The target is the copper chaperone CopZ from Aquabacterium commune.

Target sequence: MLTLDSDMVSRFTVRNLHMNTHPKALAMNAPTQLTTHELQVKGMSCQHCVKAVTQAVLALDAQAQVGVDLPSGQVSVQTQLSREATAAAIADEGYTVVNP

Starting antibody Fv, numbered sequentially along each chain: VH: DVQLQESGPSLVKPSQTLSLTCSVTGDVISVRALSWIRKFPGNRLEYMGYVDASDDAYYNPSLKSRISITRDTSKNQYYLDLNSVTTEDTATYYCANRSYPYWGQGTLVTVSA VL: DIVLTQSPATLSVTPGNSVSLSCRASQSVESLLHWYQQKSHESPRLLIKYATHLESGIPSRFSGSGSGTDFTLSINSVETEDFGMYFCQQKYSSSQTFGGGTKLEIK

Modelled complex:
Amino acid sequence: MLTLDSDMVSRFTVRNLHMNTHPKALAMNAPTQLTTHELQVKGMSCQHCVKAVTQAVLALDAQAQVGVDLPSGQVSVQTQLSREATAAAIADEGYTVVNP
Amino acid sequence: DVQLQESGPSLVKPSQTLSLTCSVTGDVISVRALSWIRKFPGNRLEYMGYVDASDDAYYNPSLKSRISITRDTSKNQYYLDLNSVTTEDTATYYCANRSYPYWGQGTLVTVSA
Amino acid sequence: DIVLTQSPATLSVTPGNSVSLSCRASQSVESLLHWYQQKSHESPRLLIKYATHLESGIPSRFSGSGSGTDFTLSINSVETEDFGMYFCQQKYSSSQTFGGGTKLEIK
Repeated sequence: MLTLDSDMVSRFTVRNLHMNTHPKALAMNAPTQLTTHELQVKGMSCQHCVKAVTQAVLALDAQAQVGVDLPSGQVSVQTQLSREATAAAIADEGYTVVNP
Repeated sequence: DVQLQESGPSLVKPSQTLSLTCSVTGDVISVRALSWIRKFPGNRLEYMGYVDASDDAYYNPSLKSRISITRDTSKNQYYLDLNSVTTEDTATYYCANRSYPYWGQGTLVTVSA
Repeated sequence: DIVLTQSPATLSVTPGNSVSLSCRASQSVESLLHWYQQKSHESPRLLIKYATHLESGIPSRFSGSGSGTDFTLSINSVETEDFGMYFCQQKYSSSQTFGGGTKLEIK
């Protein structure tokens, strides 16, 4: 399961590298780097919490992909945001991020 | 809609504890974390801290052991306690929803002998 | 703590002219920077969230730009109702901080 997530990030990163290797694109654009953050979040008890966490991240990065495992409190975020910004967005909704 | 209302004393003597209540009405479920902010004379704003849905609190290091922020979900109320106040704690105190732009109207607390 | 420095401290403007207010952070806050207006005897009013996102109900003459450490609030064609204090706030760290404010006043 986790290995498949890493493969998806690798495939997406490789495609971005192909688009980003065009000389003009490299000169005009900051590099877009997608990273997956694995966060432990306390205080989520229902699907409304999942929606709130997801929307908080999407407000900063509309292209982010957010997965939430309610029983464990694990949140997986594929995003161009830093880990710090991702954790801050989730915390701003009123949840504790244990390992920001 | 969410409404926030601060309540508590307007005058506190030095060395006493300042205790304020923030009452939440309307869409109370949308308030998962509540912050306290104060505005000093001269328009300087200071973030004091919050309490969140896990009852975890953050306190501004400048206030350290003097501050406590708690909540009572059965009453939809949040509380600020600030111990050992001095005249430098004179300010307008606000409660605000951490994730949204809802602020109470503010309450002026004067610390004077 | 992350220090937010707002400039200028006071800005005098004739209604109809445009202005820009600056907020600089002592370290990167990425885009987790909000702008507030506060008029006399009122609570702060959120104008812009996450550096650039105009809050619902705020007139389109307000806009925000910047990321990292340098942020700007712009008011196109200032109206008499716009006079008051403007504050920036970073929410990047738990030690949230506000800037010292810019007073916008009639010239």

The structures here are computed, not measured, so every effect on binding is a prediction.

## Step 1: L:Val29 and L:His53

We begin with L:Val29→Ile in CDR-L1 and L:His53→Asn in CDR-L2. H: and L: mark the binder's heavy and light chains; unprefixed residues are the target's. The valine has no steady target contact, and the histidine only grazes Ala59.

With these changes, the complex is predicted to form more readily. L:Asn53 hydrogen-bonds to the backbone of Ala59, while L:Ile29 still makes no steady contact. Elsewhere, H:Ala33 settles against Gly94 and L:Tyr50 against Ala59. The new bond may help, though neither change is tested alone. Both enter the baseline, our best design so far.

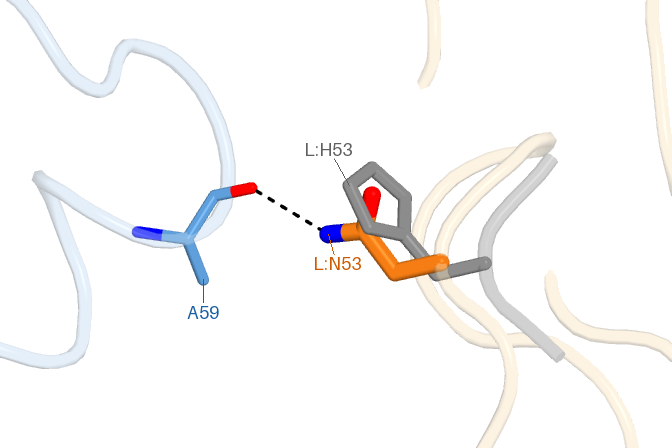
L:His53→Asn beside Ala59, with the old side chain gray, the new one orange and the target blue. Dashes in these pictures mark polar contacts in a single prediction; the discussion ignores those that don't recur across predictions.

## Step 2: H:Tyr100 and L:Glu30

Next come H:Tyr100→Leu in CDR-H3 and L:Glu30→Gly in CDR-L1. The tyrosine brushes Glu93, and the glutamate hydrogen-bonds to Ser82.

This variant is predicted to be a far worse binder than the baseline. Neither new residue holds a steady contact, and the binder shifts on the target. Glycine has no side chain to offer Ser82, so an anchor may be lost, although the leucine could also be responsible.

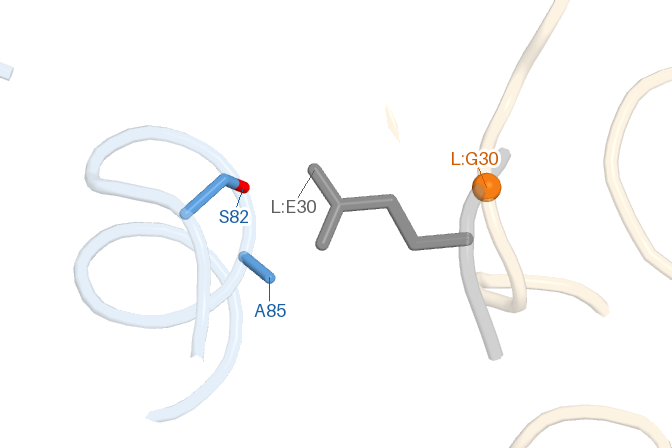
L:Glu30→Gly, with Ser82 and Ala85.

## Step 3: H:Arg32

Now take H:Arg32→Lys in CDR-H1. The arginine forms a salt bridge with Glu93, hydrogen-bonds to that residue's backbone and to Tyr95, and lies against Gly94 and Tyr95.

The resulting binder is expected to hold about as tightly as the baseline, which stays. Lysine only skims these residues and Cys49, but H:Asp52 and H:Ala53 gain contacts with Gly94. Those gains, plus the retained positive charge, may make up the difference.

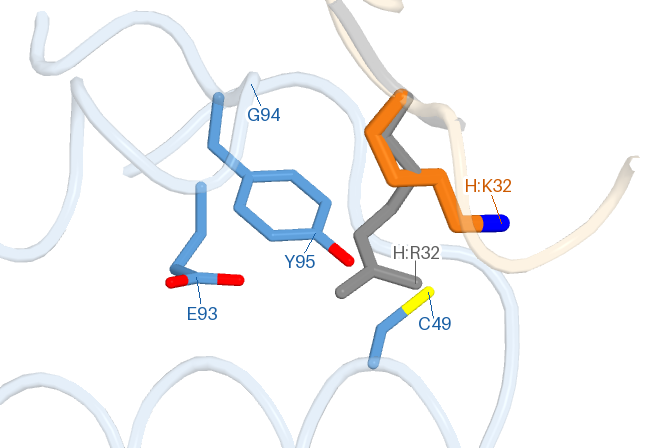
H:Arg32→Lys near Cys49, Glu93, Gly94 and Tyr95, with the old binder laid onto the new pose.

## Step 4: H:Arg98

In CDR-H3 we try H:Arg98→Thr. This arginine rests against Ala91 and Asp92 on a target helix, with a hydrogen bond to the backbone of the first and a salt bridge to the second.

The change hurts predicted binding. Threonine still touches Asp92, but both polar links are gone. The site probably needs a long, positively charged side chain.

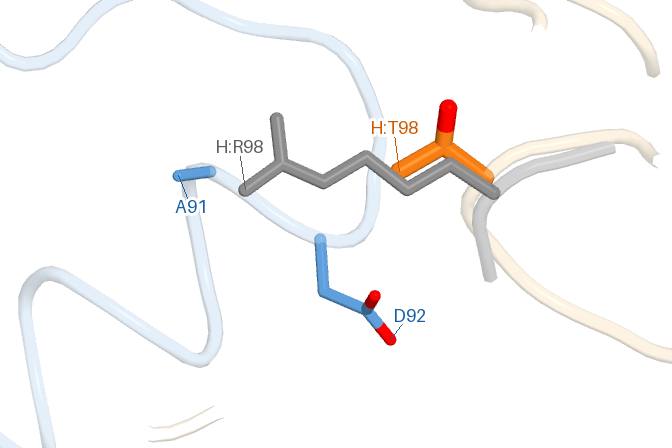
H:Arg98→Thr, with Ala91 and Asp92.

## Step 5: H:Arg32 and L:Tyr92

Here H:Arg32→Phe comes with L:Tyr92→Phe in CDR-L3. The arginine engages Glu93, Gly94 and Tyr95, while the tyrosine leans on Glu84.

If the binder takes both, the complex is expected to form less readily. L:Phe92 keeps the Glu84 contact, but H:Phe32 finds no steady partner. The likelier cause is the heavy-chain change, since an uncharged ring cannot replace the salt bridge.

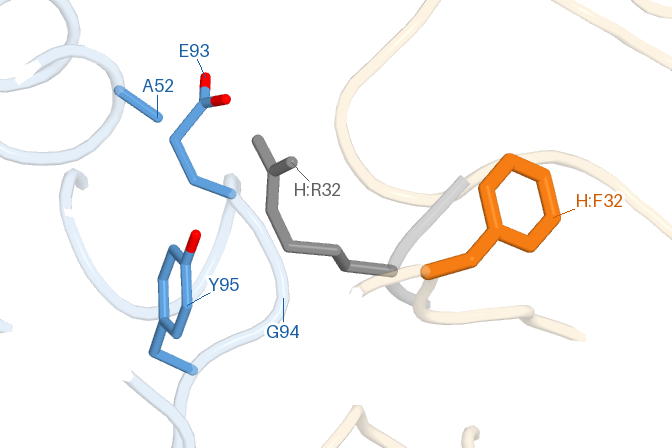
H:Arg32→Phe, with Ala52, Glu93, Gly94 and Tyr95.

## Step 6: H:Arg32

What about H:Arg32→Glu on its own? This reverses the charge of Glu93's salt-bridge partner.

The variant is a worse binder than the baseline in the model. Glutamate rests against Tyr95 but makes none of the arginine's polar links, and Glu93 probably repels it. Lysine, phenylalanine and glutamate together suggest that positive charge matters here.

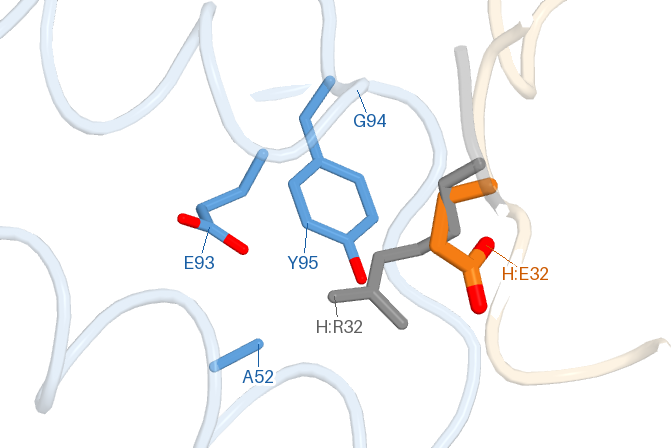
H:Arg32→Glu, with Ala52, Glu93, Gly94 and Tyr95.

## Step 7: H:Ser99 and L:Glu30

We now pair H:Ser99→Tyr in CDR-H3 with L:Glu30→Tyr. The serine sits against Glu93 and shares a backbone-to-backbone hydrogen bond with Asp92; the glutamate bonds to Ser82.

The result is a much looser binder by prediction. The model cannot place it reliably, so there are no new contacts to read. A bulky ring may not fit where the backbones meet, or losing the glutamate may be enough.

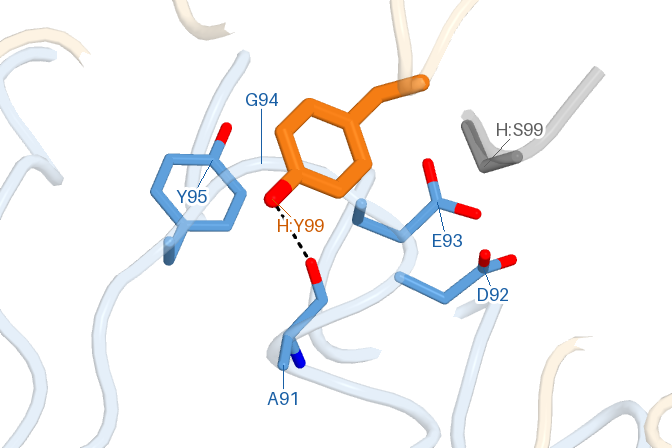
H:Ser99→Tyr, with the target stretch from Ala91 to Tyr95.

## Step 8: L:Lys91

The next change is L:Lys91→Arg in CDR-L3, where lysine forms a salt bridge with Asp92.

This helps predicted binding, and it joins the baseline. Arginine keeps the bridge and also presses against Asp92, while L:Gln96 gains a hydrogen bond to the same residue. Arginine's broad, flat guanidinium group probably suits this carboxylate better than lysine's compact tip.

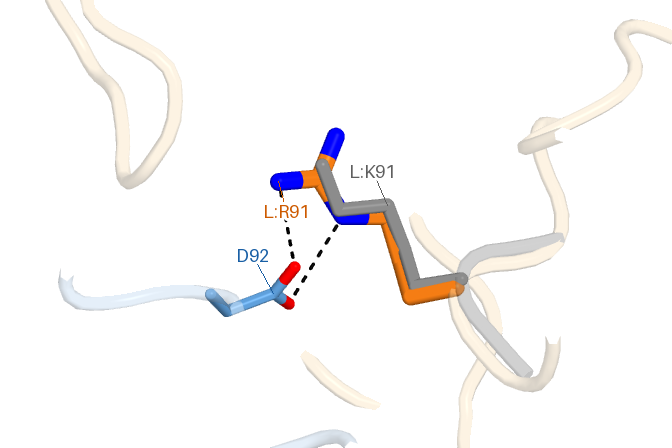
L:Lys91→Arg beside Asp92.

## Step 9: H:Arg98 and L:Tyr92

Consider H:Arg98→Asp with L:Tyr92→Arg. The arginine being replaced holds Ala91 and Asp92, and the tyrosine lies against Glu84.

With this pair, the modelled complex forms less readily. L:Arg92 touches Ala85 and makes a salt bridge with Glu84, and L:Lys49 makes one with Glu93. But H:Asp98 hardly reaches Asp92, and L:Gln96 loses its bond there. Putting like charges together at Asp92 plausibly costs more than the new bridges return.

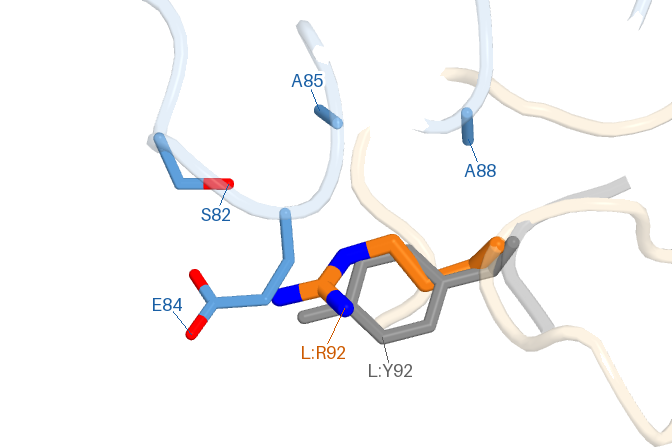
L:Tyr92→Arg, with Ser82, Glu84, Ala85 and Ala88.

## Step 10: L:Glu30 and L:Tyr92

This time L:Tyr92→Arg accompanies L:Glu30→Gln. The old residues contact Glu84 and Ser82, respectively.

We get a far worse predicted binder than the baseline. Both new side chains go to Glu84, glutamine by a hydrogen bond and arginine by a salt bridge. The Ser82 bond disappears, the pose moves, and contacts with Ala59, Leu60 and Thr96 are lost. The pair may pull the binder out of position, so new bonds alone do not signal improvement.

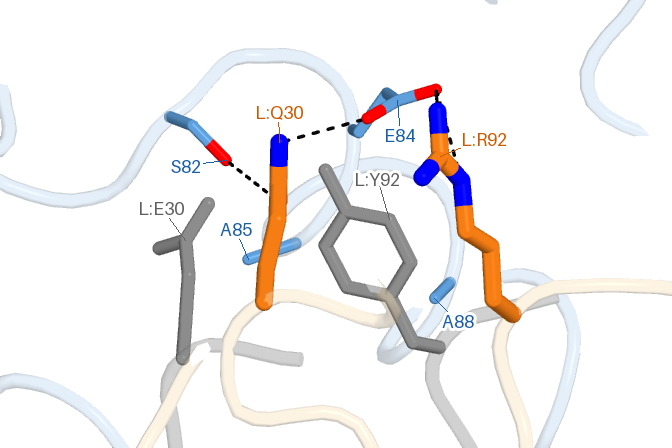
L:Glu30→Gln and L:Tyr92→Arg, with Ser82, Glu84, Ala85 and Ala88.

## Step 11: H:Ala33 and H:Ser99

We turn to H:Ala33→Ser in CDR-H1 and H:Ser99→Pro. The alanine sits against Gly94; the serine touches Glu93 and has its backbone bond with Asp92.

This binder is computed to be looser than the baseline. H:Ser33 and H:Pro99 still touch Gly94 and Glu93, but the backbone bond goes, the binder shifts, and H:Arg32 loses its polar links. Proline, which lacks an amide hydrogen and constrains the loop, is the likelier cause.

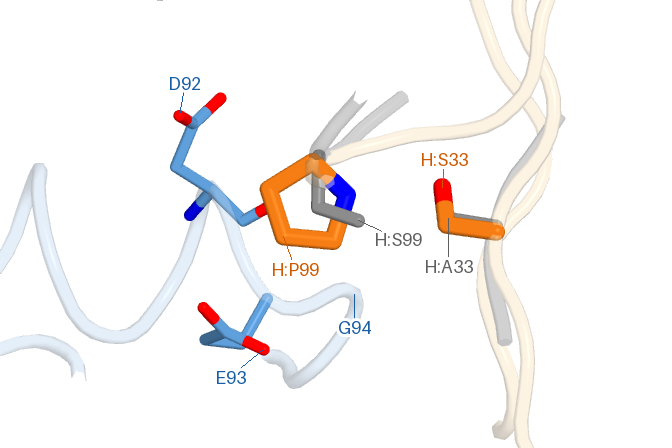
H:Ser99→Pro and H:Ala33→Ser, with Asp92, Glu93 and Gly94.

## Step 12: H:Ala33 and L:Ser31

Now H:Ala33→Gly goes with L:Ser31→Arg in CDR-L1. The alanine contacts Gly94, and the serine just brushes Leu60.

The pair is roughly neutral for predicted binding and is not kept. L:Arg31 lies against Leu60 and hydrogen-bonds to its backbone, but glycine scarcely touches Gly94, and L:Gln96 lets go of Asp92. Gains and losses may cancel.

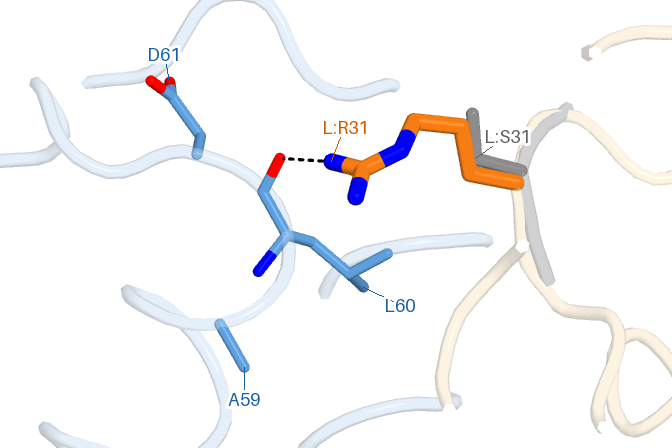
L:Ser31→Arg, with Ala59, Leu60 and Asp61.

## Step 13: L:Ser31 and L:Tyr92

Next we combine L:Ser31→Lys with L:Tyr92→Leu. Again, the serine grazes Leu60 and the tyrosine rests on Glu84.

With both in place, the complex should form more readily, according to the model. Lysine also only grazes Leu60, while leucine contacts Ala85 as well as Glu84. L:Arg91 loses some packing but keeps its salt bridge. A branched, nonpolar side chain may fit this helix face better, though lysine's charge could also help on an acidic surface. Both changes are carried forward.

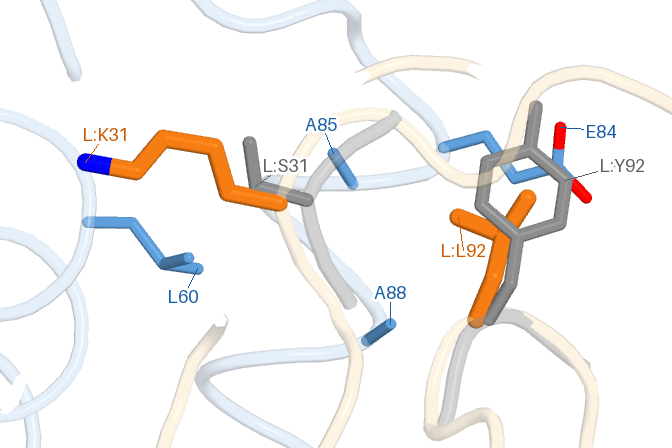
L:Tyr92→Leu and L:Ser31→Lys, with Leu60, Glu84, Ala85 and Ala88.

## Step 14: L:Glu30 and L:Arg91

Here the changes are L:Glu30→Arg and L:Arg91→Pro. The glutamate hydrogen-bonds to both the side chain and backbone of Ser82, and the arginine pairs with Asp92.

The variant is predicted to bind far worse than the baseline, and no trustworthy pose emerges. Arginine cannot accept hydrogen bonds as glutamate does, and proline cannot form a salt bridge, so two anchors probably fail together.

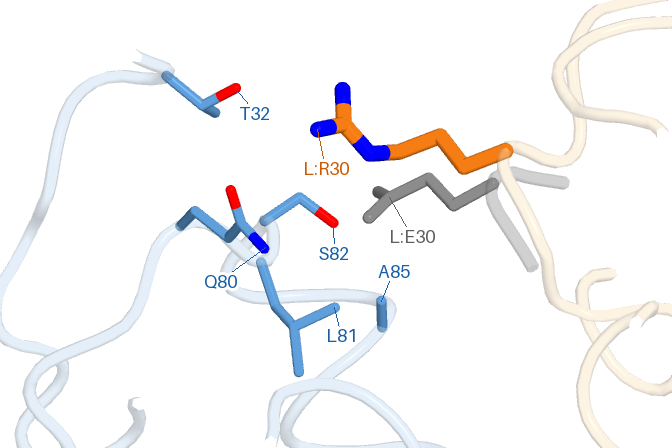
L:Glu30→Arg laid onto the earlier design's pose, with Thr32, Gln80, Leu81, Ser82 and Ala85.

## Step 15: L:Tyr50 and L:Asn53

In CDR-L2 we try L:Tyr50→Trp and L:Asn53→Ile. The tyrosine covers Ala59 and Leu60 and hydrogen-bonds to Asp92; the asparagine bonds to the backbone of Ala59.

The expected result is about as tight a binder as the baseline, which we keep. Tryptophan lies against Leu60 and Asp92, isoleucine barely reaches Ala59, and both hydrogen bonds vanish. The larger ring may compensate, or those bonds may contribute little.

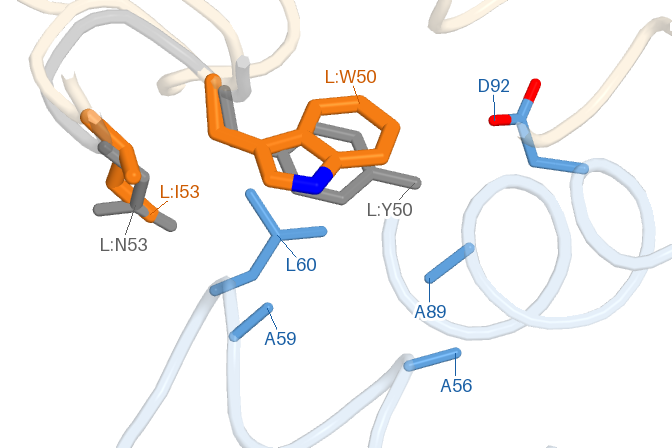
L:Tyr50→Trp and L:Asn53→Ile, with Ala56, Ala59, Leu60, Ala89 and Asp92.

## Step 16: H:Arg32

We revisit H:Arg32→Lys on the current baseline, where arginine still engages Glu93, Gly94 and Tyr95.

The change is again about neutral for predicted binding, and arginine stays. Lysine makes only glancing contacts, while H:Ala53 gains a backbone bond with Gly94 and H:Ser54 touches Lys42. Keeping the charge, with help from neighbors, seems sufficient.

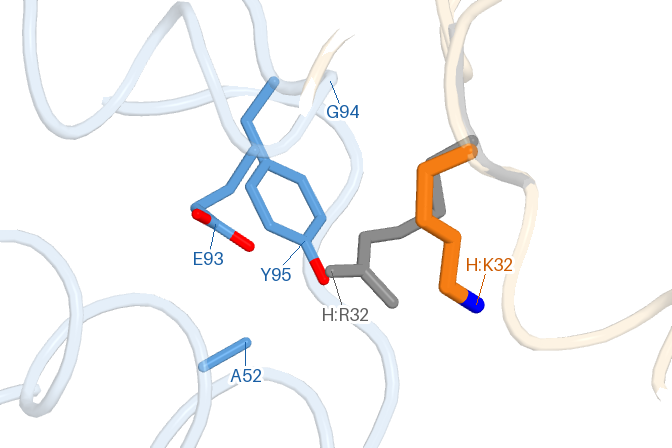
H:Arg32→Lys, with Ala52, Glu93, Gly94 and Tyr95.

## What CopZ asks of a binder

The best design comes from step 13 and carries L:Val29→Ile, L:Ser31→Lys, L:His53→Asn, L:Lys91→Arg and L:Tyr92→Leu. Its interface is modelled with confidence, and it is predicted to bind far better than the start.

Final sequence: VH: DVQLQESGPSLVKPSQTLSLTCSVTGDVISVRALSWIRKFPGNRLEYMGYVDASDDAYYNPSLKSRISITRDTSKNQYYLDLNSVTTEDTATYYCANRSYPYWGQGTLVTVSA VL: DIVLTQSPATLSVTPGNSVSLSCRASQSIEKLLHWYQQKSHESPRLLIKYATNLESGIPSRFSGSGSGTDFTLSINSVETEDFGMYFCQQRLSSSQTFGGGTKLEIK

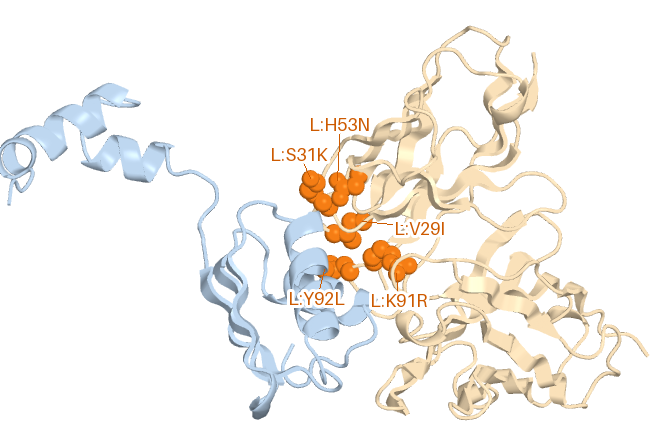
The final complex, with the target pale blue, the binder pale orange and changed side chains as orange spheres.

The predictions favor positive charge around Asp92 and Glu93: arginine at H:98 and L:91, and arginine or lysine at H:32. Close by, they favor keeping the small H:Ser99 and its backbone bond, with L:Gln96 also bonding to Asp92.

Farther out, they favor L:Glu30 at Ser82. Every variant replacing it fares far worse, though each carries a second change. Nonpolar packing appears to suit the helices, with leucine at L:92 against Glu84 and Ala85, and an aromatic ring at L:50 against Leu60. H:Asp52 and H:Asp56 bond to Thr96, and the latter pairs with Lys42, but neither is tested.

The predictions argue against acidic or uncharged residues at H:32 and H:98. More tentatively, since these changes come in pairs, they discourage tyrosine or proline at H:99, proline at L:91, and arginine at L:92.